The target is barstar, a bacterial protein, or possibly one domain of it. The site is a largely helical surface where aromatic side chains lie among charged ones.

Target sequence: MTNGSVPFKQVAIDASEIRDWPSFHAVFAKAFGFPDFYGRNMDAWIDSMTDLDDPSAGMSKVHSPPDGIVLVKVLNAKAFSKRCPEQYRALNDCSAFVNWRRLEQGSAPVLALSYHE

The binder is a nanobody, starting from: QVQLVESGGGLVQAGGSLRLSCTASGRTSDTVIVAWFRQAPGKERDRVSAITLGTGVTWYHDSVKGRFTISRDNAKNTVYLQMNSLKPEDTAVYYCAAYVYRPRYGGLLTPYWGQGTQVTVSS

The two are predicted to dock like this:
Amino acid sequence: MTNGSVPFKQVAIDASEIRDWPSFHAVFAKAFGFPDFYGRNMDAWIDSMTDLDDPSAGMSKVHSPPDGIVLVKVLNAKAFSKRCPEQYRALNDCSAFVNWRRLEQGSAPVLALSYHE
Amino acid sequence: QVQLVESGGGLVQAGGSLRLSCTASGRTSDTVIVAWFRQAPGKERDRVSAITLGTGVTWYHDSVKGRFTISRDNAKNTVYLQMNSLKPEDTAVYYCAAYVYRPRYGGLLTPYWGQGTQVTVSS
Repeated sequence: MTNGSVPFKQVAIDASEIRDWPSFHAVFAKAFGFPDFYGRNMDAWIDSMTDLDDPSAGMSKVHSPPDGIVLVKVLNAKAFSKRCPEQYRALNDCSAFVNWRRLEQGSAPVLALSYHE
Repeated sequence: QVQLVESGGGLVQAGGSLRLSCTASGRTSDTVIVAWFRQAPGKERDRVSAITLGTGVTWYHDSVKGRFTISRDNAKNTVYLQMNSLKPEDTAVYYCAAYVYRPRYGGLLTPYWGQGTQVTVSS
């Protein structure tokens, strides 16, 4: 309901390419254009995603539109959740945490997930 | 539907310690974040700390960093707030909140709240 009028930028994540932690970070770094100094851990992932509305932060080449969000389209999500339960749980938890931390600071949520089997 | 019960509050002298517990019941498997809030008399409810249940990522308000520690025991559906070096300004009703993941909405929703536990720190 709330997303019917919210502008968004869509990014596709082909989760069939994710098999472990290194491939999780490689897939996201490629899709979002994280810089070479990206730490390849979930703390770094959270920091990069928290700044999706700030191109000057230099943490991503993908950015949310003004007053909008980045919609992450997760392809092959059912197989991903069975193959990589740890990475699947982290994606859910840490996406929610990005938005929670922003709301704590008076900022709008920046991120949403859409799972596709 | 998640129900939350806080416990462990009480009266303690400044410099003392308390451990709060937030025990969840009902449909708990979809909860992704548990957070502690506090509300002092005449003030708005403030965030204190939070933890992701699956990954254990923590957050602390600057006023409690180094003194409070949030932790989880998923087997007991319980989140703890260890409060050390307590100060009179920590006096408040402490609430826990559970944030449930709902795939249809793609993100966080309004939390489920506990009823609160009083913490009073005397000088």

Numbering runs sequentially along each chain, without an antibody scheme. All structures and binding effects here are computed, not measured. Each design edits the best binder so far, called the template. Edited residues are the binder's, and the partners they touch are the target's.

Ala50, in CDR2, rests against target Trp100. What does A50G do?

Result: Predicted binding is essentially unchanged, and the template stays. Glycine hardly reaches Trp100, so the methyl group probably contributes little.

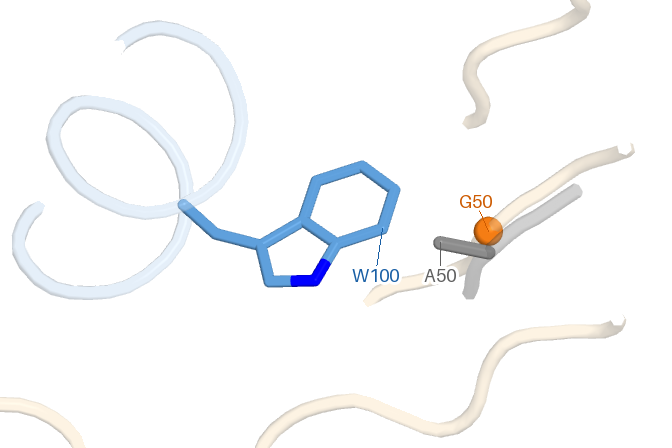
A50G beside target Trp100, with the old side chain gray, the new one orange and target residues blue. Throughout, dashed lines are the polar contacts of just the one model drawn; a bond that most other predictions lack is treated as absent in the text.

Thr52, also in CDR2, contacts Asp93 and Phe97. How does T52I fare?

Result: The design is predicted to bind far more weakly and is dropped. No reliable pose emerges. The larger, nonpolar side chain may not fit among the neighbors it has in this template.

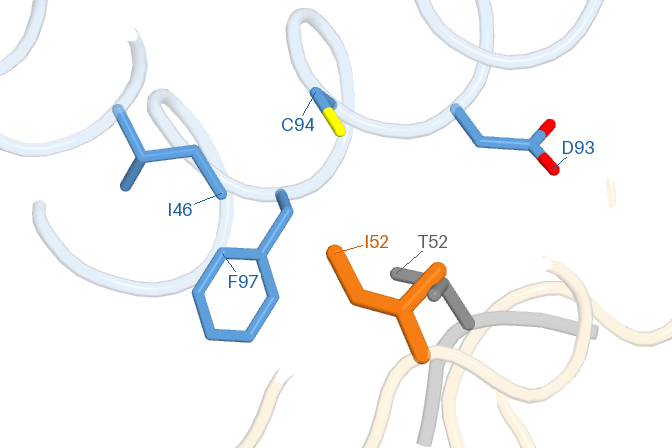
T52I with target Ile46, Asp93, Cys94 and Phe97.

What happens when A50I replaces the alanine lying against Trp100?

Result: Predicted affinity decreases sharply, so Ala50 stays. The binder cannot be placed confidently. Since glycine is tolerated, the likely problem is too much bulk beside the target's indole ring.

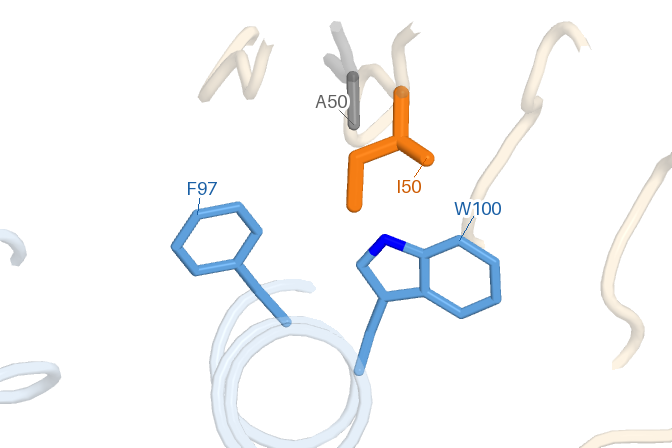
A50I with target Phe97 and Trp100.

In CDR2, Thr55 touches Ala90 and Cys94 while its backbone hydrogen-bonds to Asp93, and Val57 touches Ile46 and Phe97. What follows from T55M/V57Y?

Result: Predicted binding holds about level, and neither edit is kept. Met55 retains the backbone bond and reaches Met42, while Tyr57 adds hydrogen bonds to Asp43. Binder Ile33 loses contact with Phe97, which may offset these gains.

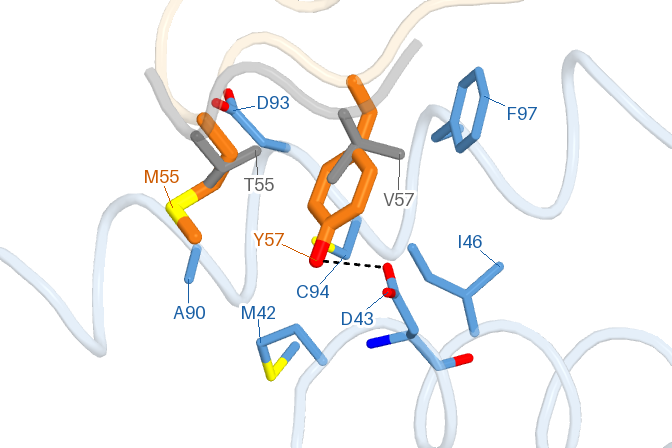
T55M/V57Y with target Met42, Asp43, Ile46, Ala90, Asp93, Cys94 and Phe97.

Tyr99, in CDR3, both lies against Trp100 and hydrogen-bonds to it. What is the effect of Y99I?

Result: Predicted binding is greatly reduced, and the edit is discarded. The pose becomes uncertain. Isoleucine offers neither a flat ring nor a hydroxyl, and Trp100 probably favors that combination.

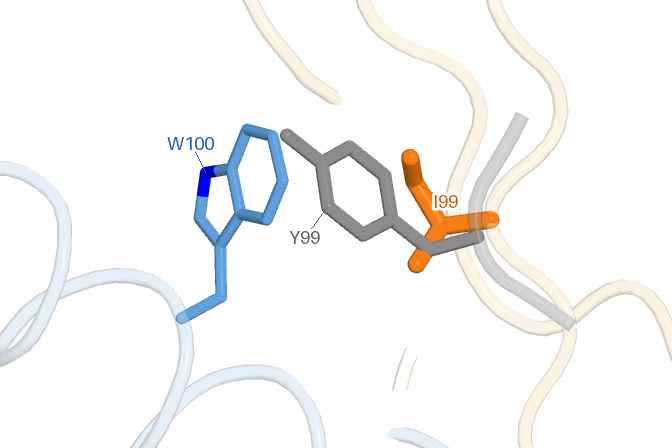
Y99I beside target Trp100.

Leu53, in CDR2, only grazes Arg89 and Asp93, while Tyr99 engages Trp100. How does L53R/Y99D compare?

Result: It is predicted to bind much more weakly and is set aside. No dependable pose is found. Losing the tyrosine could be enough, though the arginine's share is unknown.

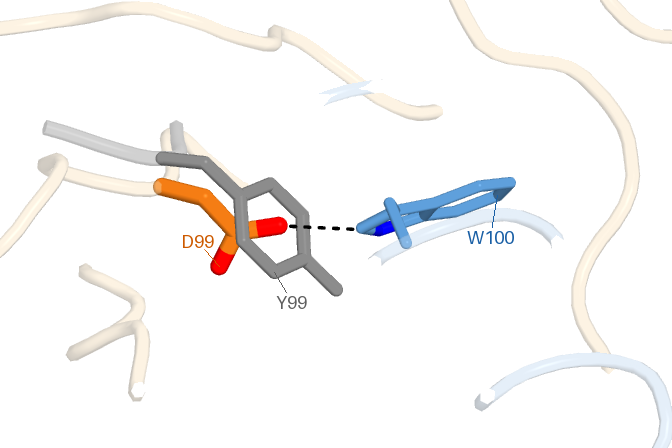
The Y99D edit beside target Trp100.

Ala35, in CDR1, just brushes Trp100, and Thr55 contacts Ala90, Asp93 and Cys94. What does A35Q/T55A bring?

Result: Predicted affinity decreases steeply, and the template stands. With no trustworthy pose, the cause is unclear: glutamine may crowd Trp100, or alanine may leave a gap at position 55.

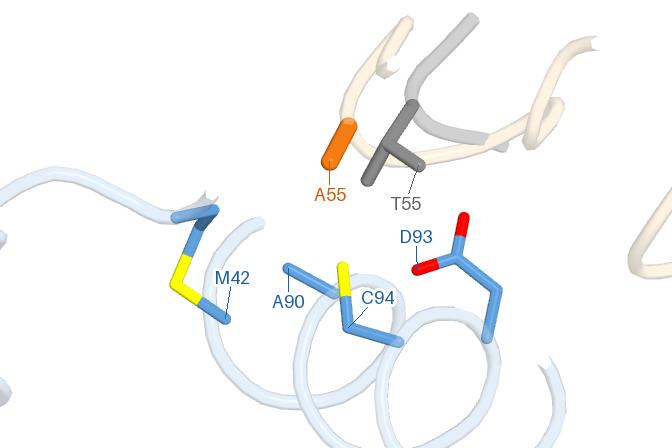
The T55A edit with target Met42, Ala90, Asp93 and Cys94.

Ile33, in CDR1, sits against Ala96, Phe97 and Trp100, while Leu53 skims Arg89 and Asp93. What about I33T/L53E?

Result: Predicted binding is much reduced, and both edits are dropped. The binder's placement is unreliable. Threonine may cover the nonpolar patch poorly, and glutamate may repel Asp93, but these effects cannot be separated.

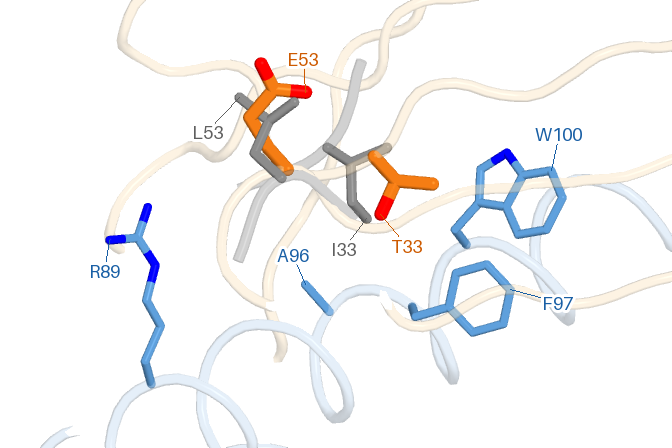
I33T/L53E with target Arg89, Ala96, Phe97 and Trp100.

How does I33K alone affect the design, given isoleucine's contacts with Ala96, Phe97 and Trp100?

Result: Predicted affinity decreases greatly, so Ile33 remains. There is no convincing pose. Burying a charge against this nonpolar patch is probably costly.

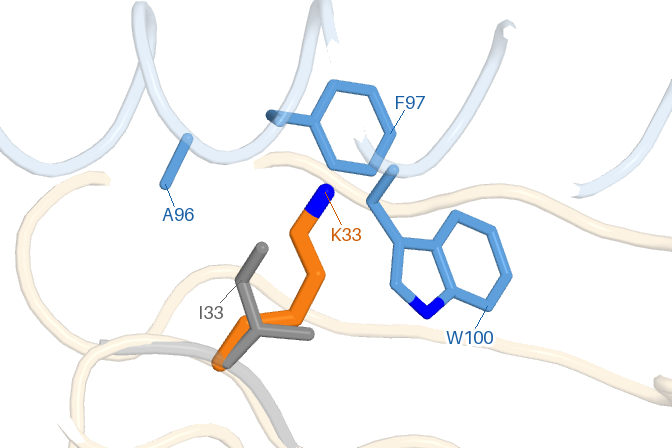
I33K overlaid on the template's pose, with target Ala96, Phe97 and Trp100.

Ile33 covers that same patch, and Val57 touches Ile46 and Phe97. What comes of I33V/V57T?

Result: The pair is predicted to bind far more weakly and is not adopted. The pose is again doubtful. One edit removes a carbon and the other adds a hydroxyl, and either might loosen the packing around Phe97.

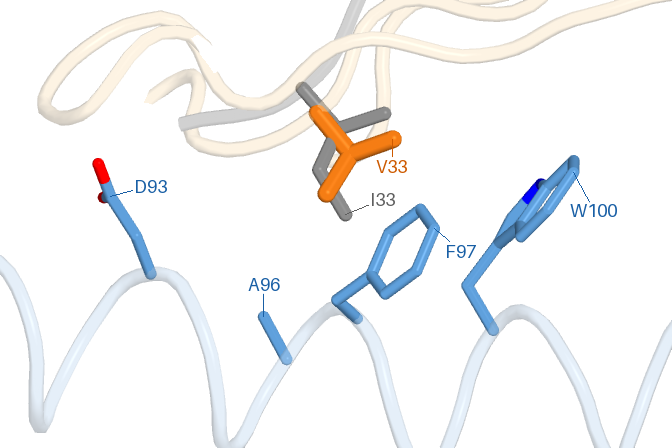
The I33V edit with target Asp93, Ala96, Phe97 and Trp100.

Trp59, in CDR2, spans Phe97, Trp100 and Glu104, and Tyr99 hydrogen-bonds to Trp100. How does W59Y/Y99F perform?

Result: Predicted binding is severely reduced, leaving the template in place. No clear pose survives. Both positions remain aromatic, so the smaller ring at 59, the missing hydroxyl at 99, or both may be responsible.

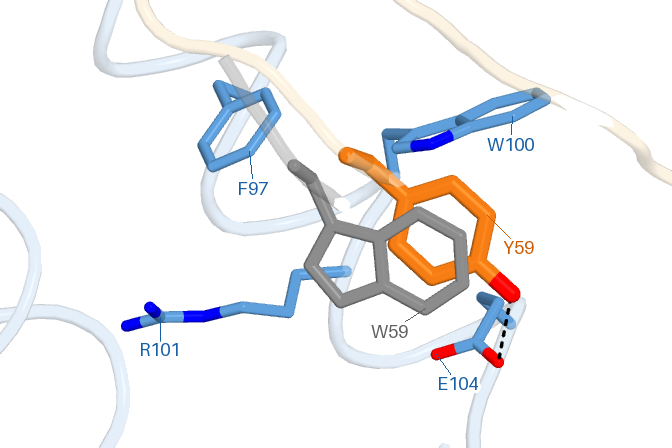
The W59Y edit with target Phe97, Trp100, Arg101 and Glu104.

Tyr105, in CDR3, scarcely meets Asn3, while Ile33 lies on Ala96, Phe97 and Trp100. What does I33V/Y105G do?

Result: Predicted affinity decreases markedly, and the design is discarded. It has no reliable pose. Both designs containing Val33 fare poorly, which casts suspicion on valine, though glycine could also loosen CDR3.

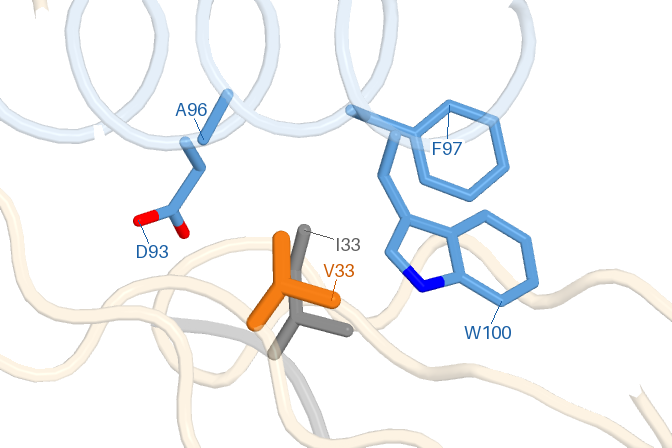
The I33V edit with target Asp93, Ala96, Phe97 and Trp100.

Gly106, in CDR3, makes only glancing contact with Leu111, Ala112 and Leu113. What is the effect of G106I?

Result: The design is predicted to bind far more tightly and becomes the template. Ile106 nestles against Asn92, Leu113 and Tyr115, and forms a backbone-to-backbone hydrogen bond with Leu113. The pose shifts, and binder Val57 leaves Ile46. Isoleucine probably supplies missing nonpolar surface and steadies the loop beside the target's strand.

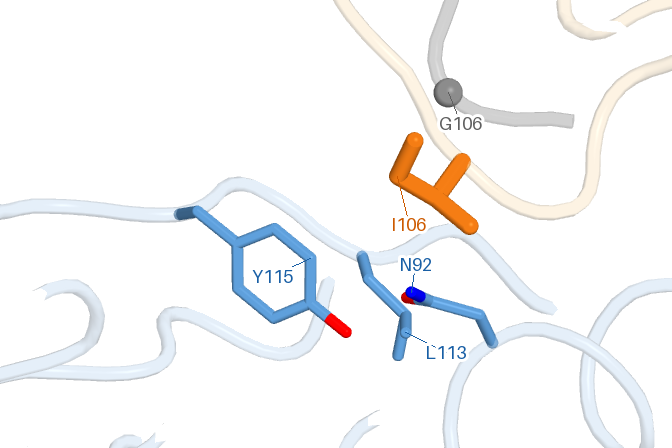
G106I with target Asn92, Leu113 and Tyr115.

On this template, Ile33 still contacts Ala96, Phe97 and Trp100. How does I33F fare?

Result: Predicted binding is greatly reduced, and the edit is dropped. The pose is uncertain. Phenylalanine is nonpolar too, so the position seems to need isoleucine's size and shape.

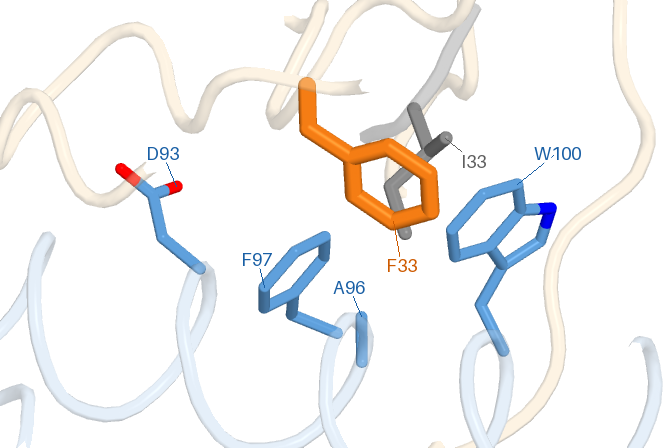
I33F with target Asp93, Ala96, Phe97 and Trp100.

In CDR2, the backbone of Gly54 hydrogen-bonds to Asp93, and Val57 touches Phe97. What follows from G54S/V57I?

Result: Predicted affinity increases, and both edits enter the template. Ser54 keeps the backbone bond and meets Arg89, while Ile57 reaches Met42 and Ile46 as well as Phe97. Fuller nonpolar packing is a plausible reason, but neither edit is tested alone.

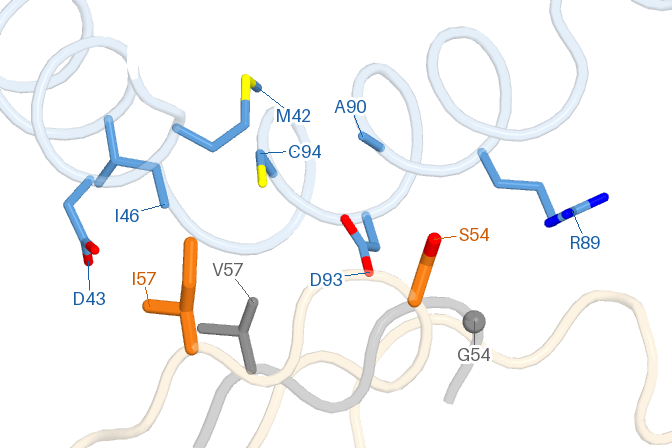
G54S/V57I with target Met42, Asp43, Ile46, Arg89, Ala90, Asp93 and Cys94.

Thr55 now touches Ala90 and Cys94, and hydrogen-bonds to Asp93 through both backbone and side chain. What does T55V do?

Result: Predicted binding is about the same, so the template is retained. Val55 keeps the backbone bond and contacts Arg89, Ala90 and Asp93. Binder Thr52 gains a hydrogen bond to Asp93, perhaps making up for the lost hydroxyl.

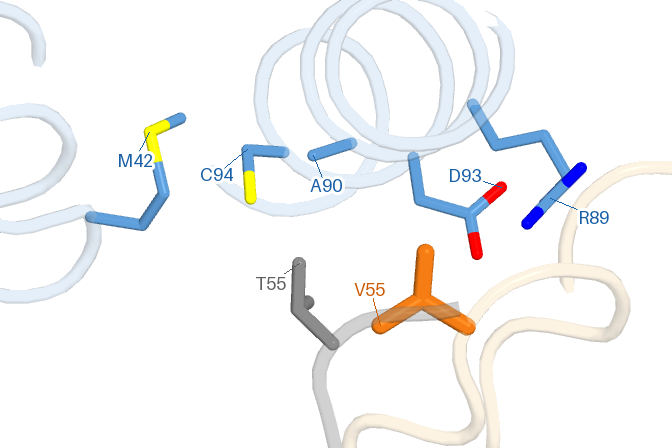
T55V with target Met42, Arg89, Ala90, Asp93 and Cys94.

Ile33 contacts Ala96, Phe97 and Trp100, and Tyr99 rests on and hydrogen-bonds to Trp100. How does I33F/Y99S compare?

Result: It is predicted to bind much more weakly and is set aside. In a shifted pose, Phe33 misses Ala96, Ser99 hardly reaches Trp100, and binder Arg47 approaches the like charge of target Arg101. The smaller serine does not appear to compensate for the bulkier phenylalanine.

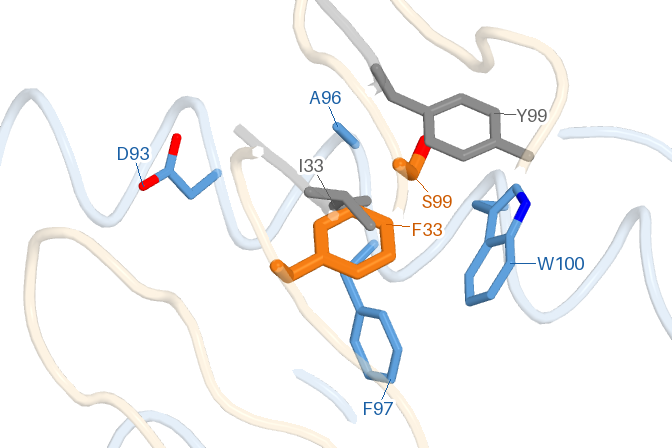
I33F/Y99S with target Asp93, Ala96, Phe97 and Trp100.

Binder Tyr101, in CDR3, lies against Ala96 and Leu113. What happens with Y101R?

Result: Predicted affinity shows no clear change, and tyrosine stays. The arginine finds no lasting partner. The pose shifts and other contacts form, including binder Phe37 with target Glu104, possibly balancing the loss.

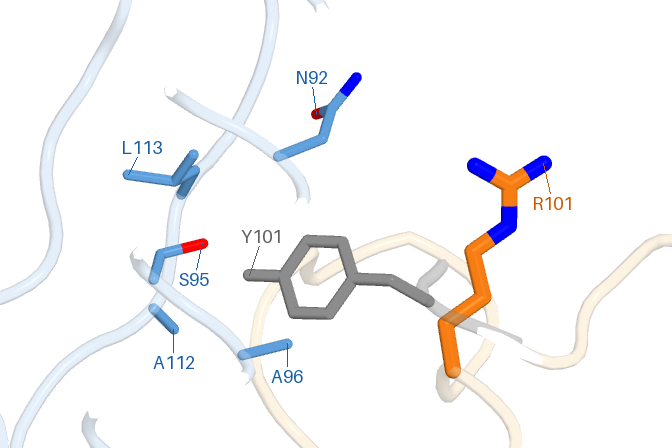
Y101R with target Asn92, Ser95, Ala96, Ala112 and Leu113.

Thr52 touches Asp93 and Phe97, while Thr55 contacts Ala90 and Cys94 and hydrogen-bonds to Asp93. What does T52I/T55V give on this template?

Result: Predicted binding is improved, and both edits are kept. Ile52 meets Cys94 and Phe97, and Val55 covers Ala90 and Cys94. As the pose shifts, binder Ser54 hydrogen-bonds to Asp93 through its side chain, and the backbones of binder Ser29 and Thr31 bond to Arg89. T55V alone makes little difference, so Ile52 probably helps here, despite its large predicted cost in the starting binder. Which of the other edits accommodates it is unresolved.

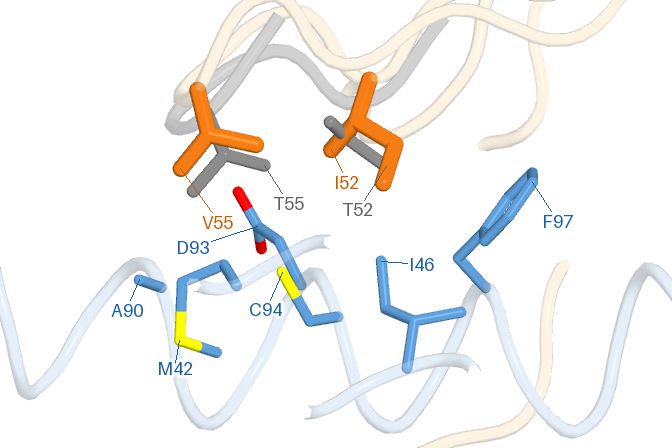
T52I/T55V with target Met42, Ile46, Ala90, Asp93, Cys94 and Phe97.

The best design overall carries T52I/G54S/T55V/V57I/G106I and is predicted to bind far more tightly than the start, with a confidently modelled interface.

Final sequence: QVQLVESGGGLVQAGGSLRLSCTASGRTSDTVIVAWFRQAPGKERDRVSAIILSVGITWYHDSVKGRFTISRDNAKNTVYLQMNSLKPEDTAVYYCAAYVYRPRYIGLLTPYWGQGTQVTVSS

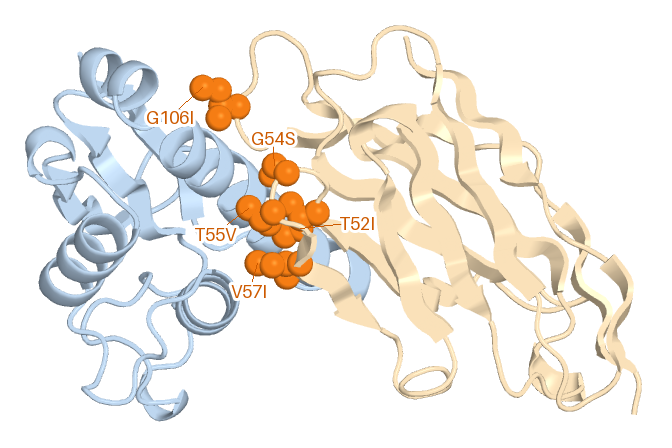
The final complex, with the target pale blue, the binder pale orange and side chains that differ from the start as orange spheres.

The predictions favor a binder that closely covers target Phe97 and Trp100, using isoleucine at 33, tyrosine at 99, a small residue at 50 and probably tryptophan at 59. They also favor branched nonpolar side chains at binder positions 52, 55 and 57, over target Met42, Ile46, Ala90 and Cys94, although Ile52 depends on its surroundings. Target Asp93 and Arg89 take hydrogen bonds, the former from binder Ser54 and Tyr101 and the latter from the CDR1 backbone. Isoleucine at binder position 106 gives the largest predicted gain, though its contacts with the target's strand are not evident in the final pose.

The predictions argue against bulk at 50, against charged, aromatic and probably smaller replacements for Ile33, and against giving up Tyr99.